# Mutating a nanobody against a bacterial acetyltransferase

The target is a bacterial GNAT family N-acetyltransferase: MEAVLLDTTLHIRDHFECEQPSLTAYLKTQASQDVKKRLAACFVIVNDTNHIIGYYTLANHSLDRALVPDKYQKRIPPSYHVPVTLLGRLARDYSAKKTGLGEMLLMDALHRAYQISKNSIGSMAVVVDPIDEKAVLFYDKYGFITLPDSGKMFLPLQTIASLF

The starting nanobody, numbered sequentially: DVQLVESGGGLVQPGGSLRLSCAASGFTSSTLGLGWFRQAPGKEREFIGAIFRETGSTWYAYSEKGRFTISRDNSKNTLYLQMNSLRPEDTAVYYCAALRVDRGRGGLYNYWGQGTLVTVSS

A model of the two together, with the target as the first chain:
Amino acid sequence: MEAVLLDTTLHIRDHFECEQPSLTAYLKTQASQDVKKRLAACFVIVNDTNHIIGYYTLANHSLDRALVPDKYQKRIPPSYHVPVTLLGRLARDYSAKKTGLGEMLLMDALHRAYQISKNSIGSMAVVVDPIDEKAVLFYDKYGFITLPDSGKMFLPLQTIASLF
Amino acid sequence: DVQLVESGGGLVQPGGSLRLSCAASGFTSSTLGLGWFRQAPGKEREFIGAIFRETGSTWYAYSEKGRFTISRDNSKNTLYLQMNSLRPEDTAVYYCAALRVDRGRGGLYNYWGQGTLVTVSS
Repeated sequence: MEAVLLDTTLHIRDHFECEQPSLTAYLKTQASQDVKKRLAACFVIVNDTNHIIGYYTLANHSLDRALVPDKYQKRIPPSYHVPVTLLGRLARDYSAKKTGLGEMLLMDALHRAYQISKNSIGSMAVVVDPIDEKAVLFYDKYGFITLPDSGKMFLPLQTIASLF
Repeated sequence: DVQLVESGGGLVQPGGSLRLSCAASGFTSSTLGLGWFRQAPGKEREFIGAIFRETGSTWYAYSEKGRFTISRDNSKNTLYLQMNSLRPEDTAVYYCAALRVDRGRGGLYNYWGQGTLVTVSS
């Protein structure tokens, strides 16, 4: 089971529903516009009948150097903005609860971010903006670091590279 | 300490099948899953796929979809890699790895087995 780019001519999103109404609405009404405008890439996992059961988005992003943990900050020239990959959204359908789909989506996103950073576009970390405390616990379990003062969480590409 | 011992490598003809095993022990709460990698001569190590401990779900790299299957026997703490329709380019040392996390301070890494050689040749 592997995530592929959203294709609105093939992938069925009409019945998608997850625990977060905003993430449900995003897939149904905004994701294709964001892709068309190149504001994000949307990757989906589908079932045997091409119904979407999970998705995530990736986009280029930057962080102020001051928001990066001290350990990593001193390796960055003072005038640089920190290039990062934003994992902006990650959601699964109710039918995929307790199947491990959330973990599969995350690992697919990390692997893809690693390949892009290795082969194409510089990125120092994957960054998430967790929607609630449950999301914080999920990302913390996978080694993401909470950034002070922003509530974002951060996983260095150097760390991600050691996985693959 | 995590311990990983691969077995089942050997010589196989093109089009054949082989099942690799990885006996695993010593897991802690920091161990999220087990995975398979391979390294062909002169090439970088390549990720094949993994299985997560908590859920038993599997994840595969694009290139290995459909020919390789990862499974686990929880009663034996054994990870398997079933390889079908083997080709000469599948010749490599195959490694089992434990995916581990250093929570709270941003550390993910793999602990590696010693590897088992698979040779696909007539």

All structures and effects on binding here are a computer model's presumably sensible guesses, not measurements.

## Leucine 32 to aspartate

What happens if we change the binder's leucine 32 to aspartate in CDR1?

Prediction: Binding is expected to be greatly impaired. Leu32 rests against target Lys141 and Tyr142, and the mutant has no reliable pose. Aspartate could pair with the lysine, but nonpolar packing seems to matter more. The starting design remains our reference until a mutant beats it.

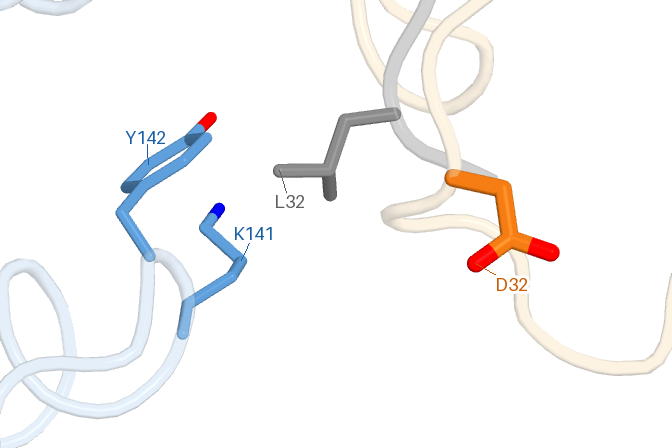
Leucine 32 to aspartate, with the old side chain gray, the new one orange, and target Lys141 and Tyr142 blue. Dashes in these pictures mark polar contacts in a single prediction; some don't hold up in repeat predictions, and the text doesn't count them.

## Glycine 106 to proline

What about glycine 106 to proline in CDR3?

Prediction: This should severely impair binding. The Gly106 backbone hydrogen-bonds to target Thr159. Proline restricts the backbone and lacks an amide hydrogen, either of which might explain why the mutant cannot be placed with confidence.

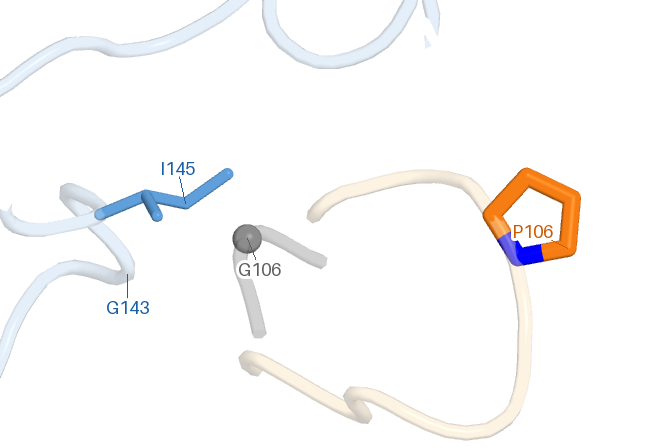
Glycine 106 to proline, overlaid on the reference pose near target Gly143 and Ile145.

## Phenylalanine 52 to glutamate, serine 57 to valine

How does CDR2 respond to phenylalanine 52 to glutamate plus serine 57 to valine?

Prediction: The pair greatly impairs modelled binding. Phe52 lies against target Glu103 and Met107, and Ser57 against target Gly100 and Met104. A carboxylate beside Glu103 is plausibly repelled, but the mutant's pose is uncertain and neither mutation is isolated.

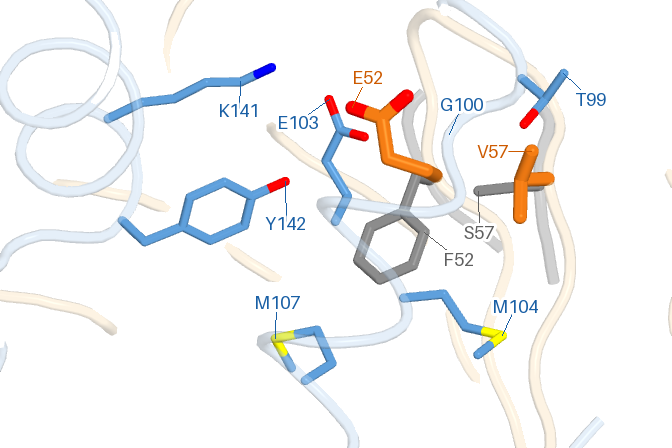
Phenylalanine 52 to glutamate and serine 57 to valine, near target Gly100, Glu103, Met104 and Met107.

## Phenylalanine 52 to lysine

And the opposite charge, phenylalanine 52 to lysine?

Prediction: Binding is predicted to be badly impaired, with no dependable pose. Lysine could complement target Glu103, so the result suggests that the ring's packing against that residue and target Met107 counts for more than charge.

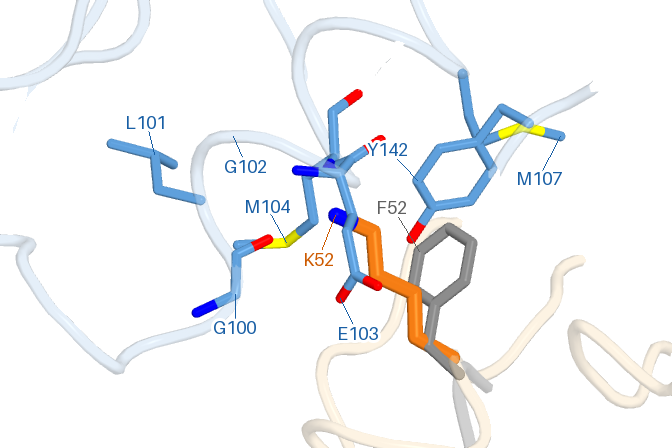
Phenylalanine 52 to lysine, overlaid on the reference pose near target Glu103, Met107 and Tyr142.

## Tryptophan 59 to asparagine

What follows from tryptophan 59 to asparagine in CDR2?

Prediction: Computed binding is heavily impaired. Trp59 touches target Met107, Asp108, His111 and Phe164, and hydrogen-bonds to Asp108. Asparagine can donate a hydrogen bond too, but probably cannot cover this largely helical patch, and the mutant finds no convincing position.

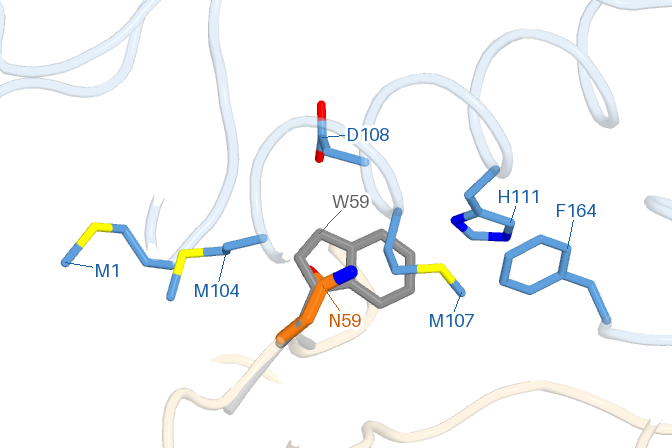
Tryptophan 59 to asparagine, near target Met107, Asp108, His111 and Phe164.

## Tryptophan 59 to glutamine, arginine 105 to valine

What if tryptophan 59 to glutamine comes with arginine 105 to valine?

Prediction: Together they are expected to impair binding greatly, leaving the pose unresolved. Arg105 in CDR3 only grazes target Ile145, so suspicion falls on the missing tryptophan ring, although this mutant cannot separate the two.

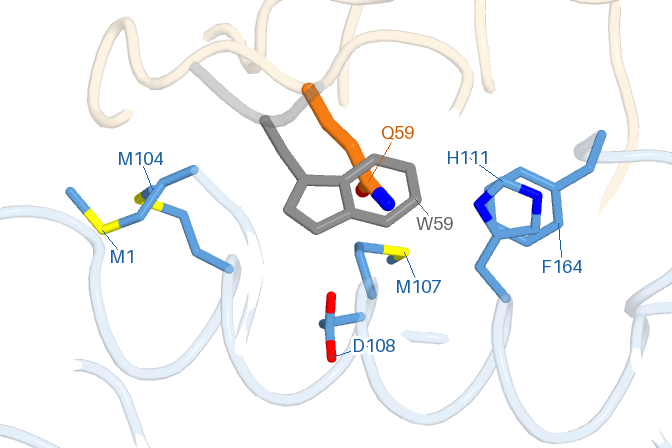
Tryptophan 59 to glutamine, near target Met107, Asp108, His111 and Phe164.

## Tryptophan 59 to glutamate

How does tryptophan 59 to glutamate fare?

Prediction: It sharply impairs predicted binding, and no trustworthy pose emerges. Glutamate gives up the broad aromatic surface and may also repel target Asp108, the tryptophan's hydrogen-bond partner.

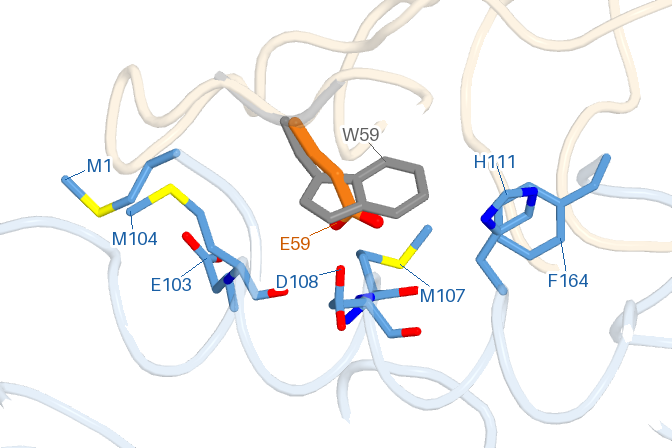
Tryptophan 59 to glutamate, overlaid on the reference pose near target Met107, Asp108 and His111.

## Glycine 104 to tyrosine

What would you expect of glycine 104 to tyrosine in CDR3?

Prediction: Modelled binding is about the same, so the reference stands. Neither residue keeps a steady hold on the target. Binder Phe52 gains contact with target Tyr142, and binder Ser57 a hydrogen bond to target Glu103, without evident benefit.

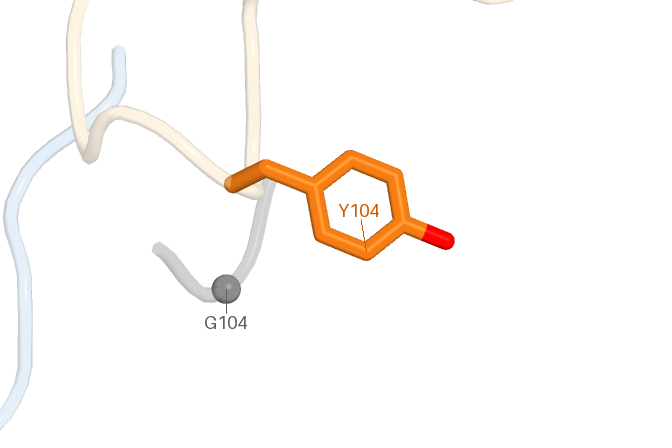
Glycine 104 to tyrosine, with the reference overlaid on the mutant's pose and no target residue close enough to draw.

## Tryptophan 59 to aspartate

Where does tryptophan 59 to aspartate lead?

Prediction: Binding should be greatly impaired, and the pose is again doubtful. Amides and acids all fare poorly here, which points to lost packing around target Met107, His111 and Phe164 as the shared cause.

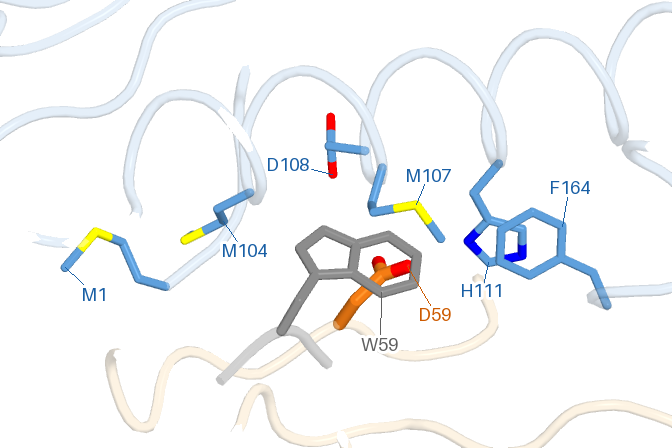
Tryptophan 59 to aspartate, near target Met107, Asp108, His111 and Phe164.

## Phenylalanine 52 to histidine, tyrosine 109 to lysine

What comes of phenylalanine 52 to histidine with tyrosine 109 to lysine?

Prediction: The pair is predicted to impair binding, though less drastically than the earlier Phe52 mutants. Histidine may preserve some ring packing, while Tyr109 in CDR3 only brushes target Ser162 and Leu163. With paired mutations and no clear pose, that reading is tentative.

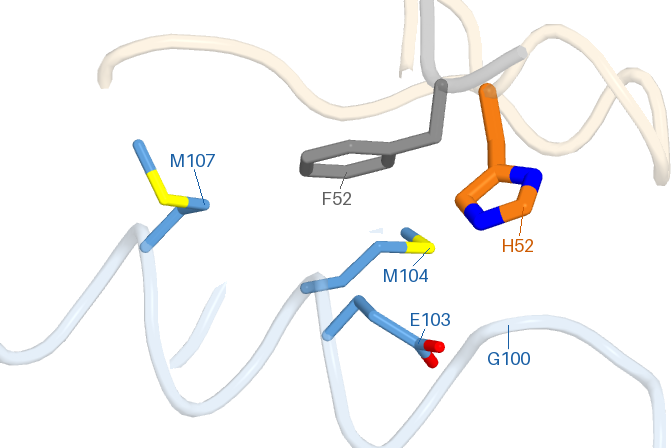
Phenylalanine 52 to histidine, near target Glu103, Met104 and Met107.

## Threonine 58 to valine, glycine 104 to alanine

How about threonine 58 to valine with glycine 104 to alanine?

Prediction: This mutant is predicted to improve binding and becomes the reference. Position 58 in CDR2 still only skims target Met104, and binder position 104 has no lasting contact, so direct contacts do not explain the gain.

Elsewhere, binder Ser57 gains a hydrogen bond to target Glu103, and binder Arg103 one to the backbone of target Asp140. The loops may settle differently, but neither mutation can be credited alone.

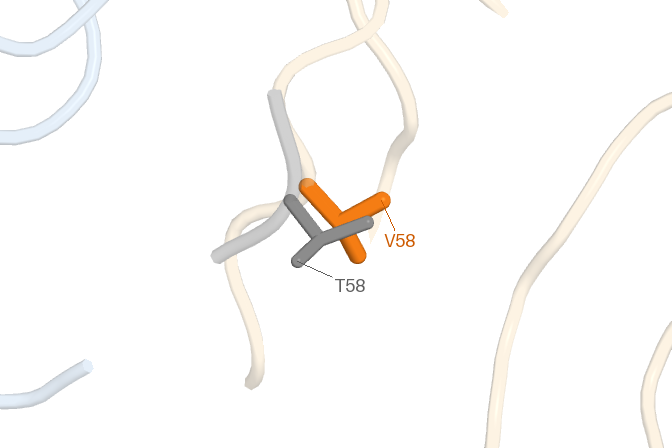
Threonine 58 to valine, with no target residue close enough to draw.

## Serine 57 to aspartate

What does serine 57 to aspartate do?

Prediction: It greatly impairs computed binding. Asp57 still touches target Gly100 and Met104, but hydrogen-bonds to the Gly100 backbone instead of target Glu103. Binder Thr55 also loses its bond to Glu103, and binder Tyr62 its bonds to target Asp108 and Arg112. Repulsion from Glu103 may unsettle this whole network.

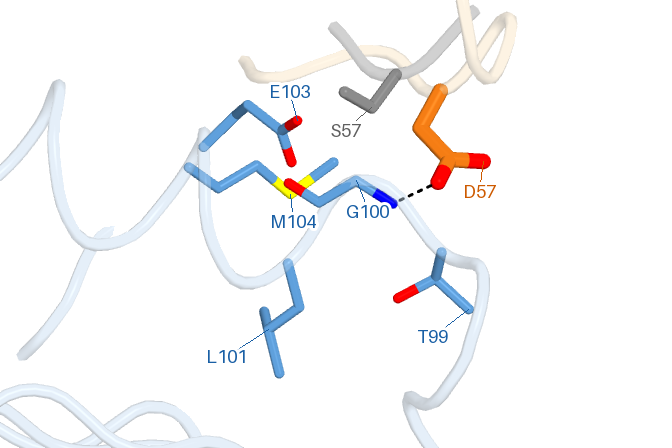
Serine 57 to aspartate, near target Gly100, Glu103 and Met104.

## Valine 58 to tyrosine, leucine 108 to methionine

What if we combine valine 58 to tyrosine with leucine 108 to methionine?

Prediction: Binding is expected to be severely impaired. Yet Tyr58 hardly meets target Met104, and Met108 in CDR3 keeps leucine's packing against target Tyr142 and Leu163 and its backbone bond to target Ser162. Binder Ser57 loses contact with target Met104, while binder Arg103 gains packing against target Asp140. These modest shifts leave the large effect unexplained.

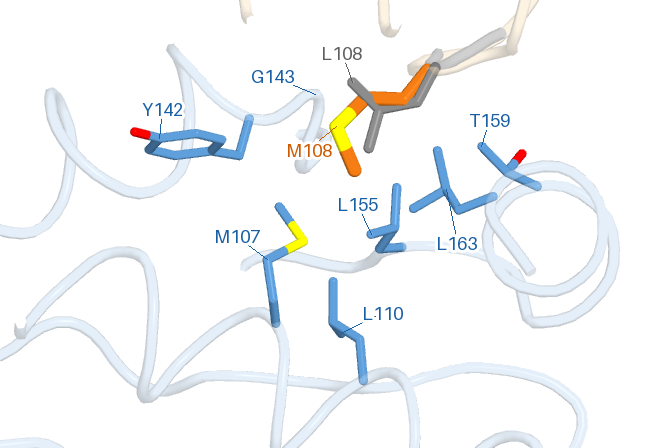
Leucine 108 to methionine, near target Tyr142, Thr159 and Leu163.

## Asparagine 110 to tryptophan

What follows from asparagine 110 to tryptophan in CDR3?

Prediction: Modelled binding improves, making this the new reference. Asn110 hydrogen-bonds to the backbone of target Ser162 and Leu163. Tryptophan keeps the Leu163 bond and also lies against that leucine. The added nonpolar contact may outweigh two losses: binder Glu44's salt bridge to target Lys118 and binder Leu99's packing against Leu163.

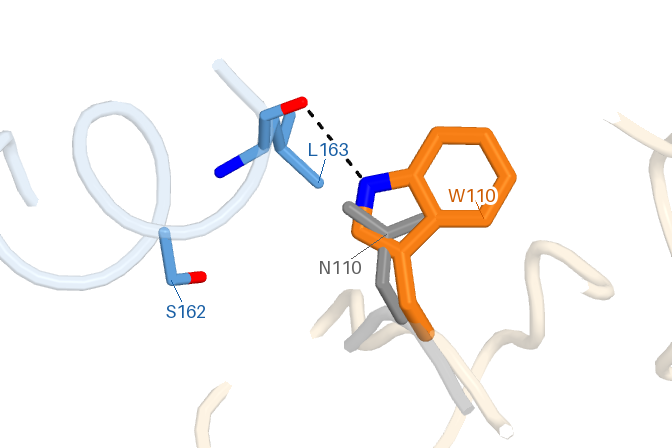
Asparagine 110 to tryptophan, beside target Ser162 and Leu163.

## Arginine 53 to valine

How does arginine 53 to valine in CDR2 fare?

Prediction: Computed binding is essentially unchanged, and the reference keeps arginine. Neither side chain consistently reaches the target, which probably explains the tolerance.

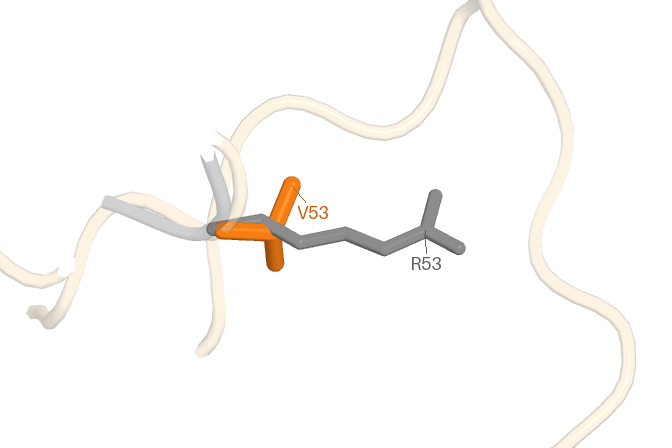
Arginine 53 to valine, with no target residue close enough to draw.

## Valine 101 to tyrosine

What would you expect of valine 101 to tyrosine in CDR3?

Prediction: It is predicted to impair binding. Valine lightly touches target Lys141 and Gly143, tyrosine only Gly143. Binder Arg103 loses its hydrogen bond and salt bridge to target Asp140, binder Gly106 loses its bond to target Thr159, and binder Glu54 approaches the like-charged target Glu103. The larger ring may displace the loop.

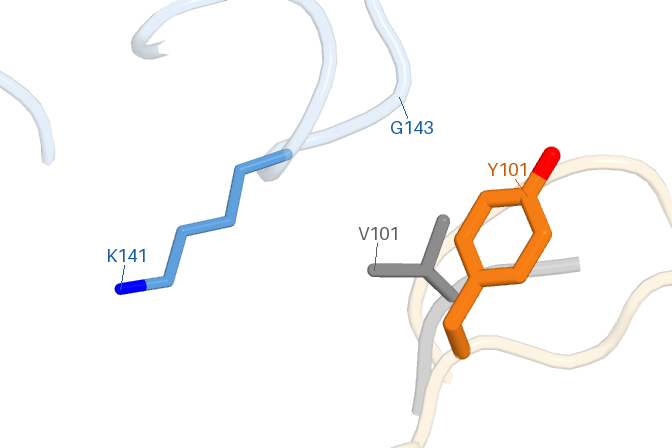
Valine 101 to tyrosine, near target Lys141 and Gly143.

## Serine 30 to aspartate, tryptophan 110 to asparagine

What happens with serine 30 to aspartate plus tryptophan 110 to asparagine?

Prediction: Expected binding stays about level, and the reference is retained. Position 30 in CDR1 makes no stable contact either way. Asn110 trades packing for its former bond to the target Ser162 backbone.

Binder Arg105 gains a backbone bond to target Lys71 and binder Tyr109 meets target Thr159, while binder Tyr62 loses target Glu2, Asp108 and His111. These shifts may cancel, and they suggest that Trp110 is not essential.

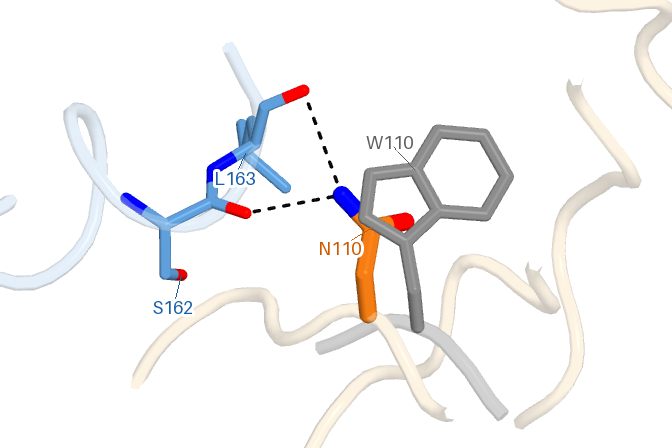
Tryptophan 110 to asparagine, beside target Ser162 and Leu163.

## What this target wants

The best design carries threonine 58 to valine, glycine 104 to alanine and asparagine 110 to tryptophan. It is predicted to bind far better than the start, with moderate confidence in its interface.

Its sequence: DVQLVESGGGLVQPGGSLRLSCAASGFTSSTLGLGWFRQAPGKEREFIGAIFRETGSVWYAYSEKGRFTISRDNSKNTLYLQMNSLRPEDTAVYYCAALRVDRARGGLYWYWGQGTLVTVSS

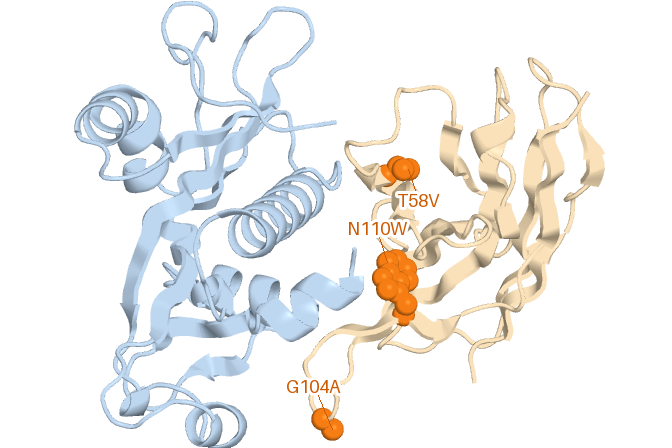
The final complex, target pale blue and binder pale orange, with side chains that differ from the start as orange spheres.

The predictions favor aromatic residues at binder positions 52 and 59, against the target helix around Met107, and leucine at 32, beside target Tyr142. Around these, they favor small, neutral hydrogen-bonding residues at 55 and 57 near target Glu103, and framework Tyr62 reaching target Asp108 and Arg112.

In CDR3, they favor a compact residue at 101, Arg103 paired with target Asp140, and glycine at 106. Binder Leu108 and, less decisively, Trp110 cover target Leu163. Binder Val58 and Ala104 are supported as a pair.

They argue against acids at binder positions 32 and 57, charged or small polar replacements for the rings at 52 and 59, tyrosine's bulk at 101, and proline at 106.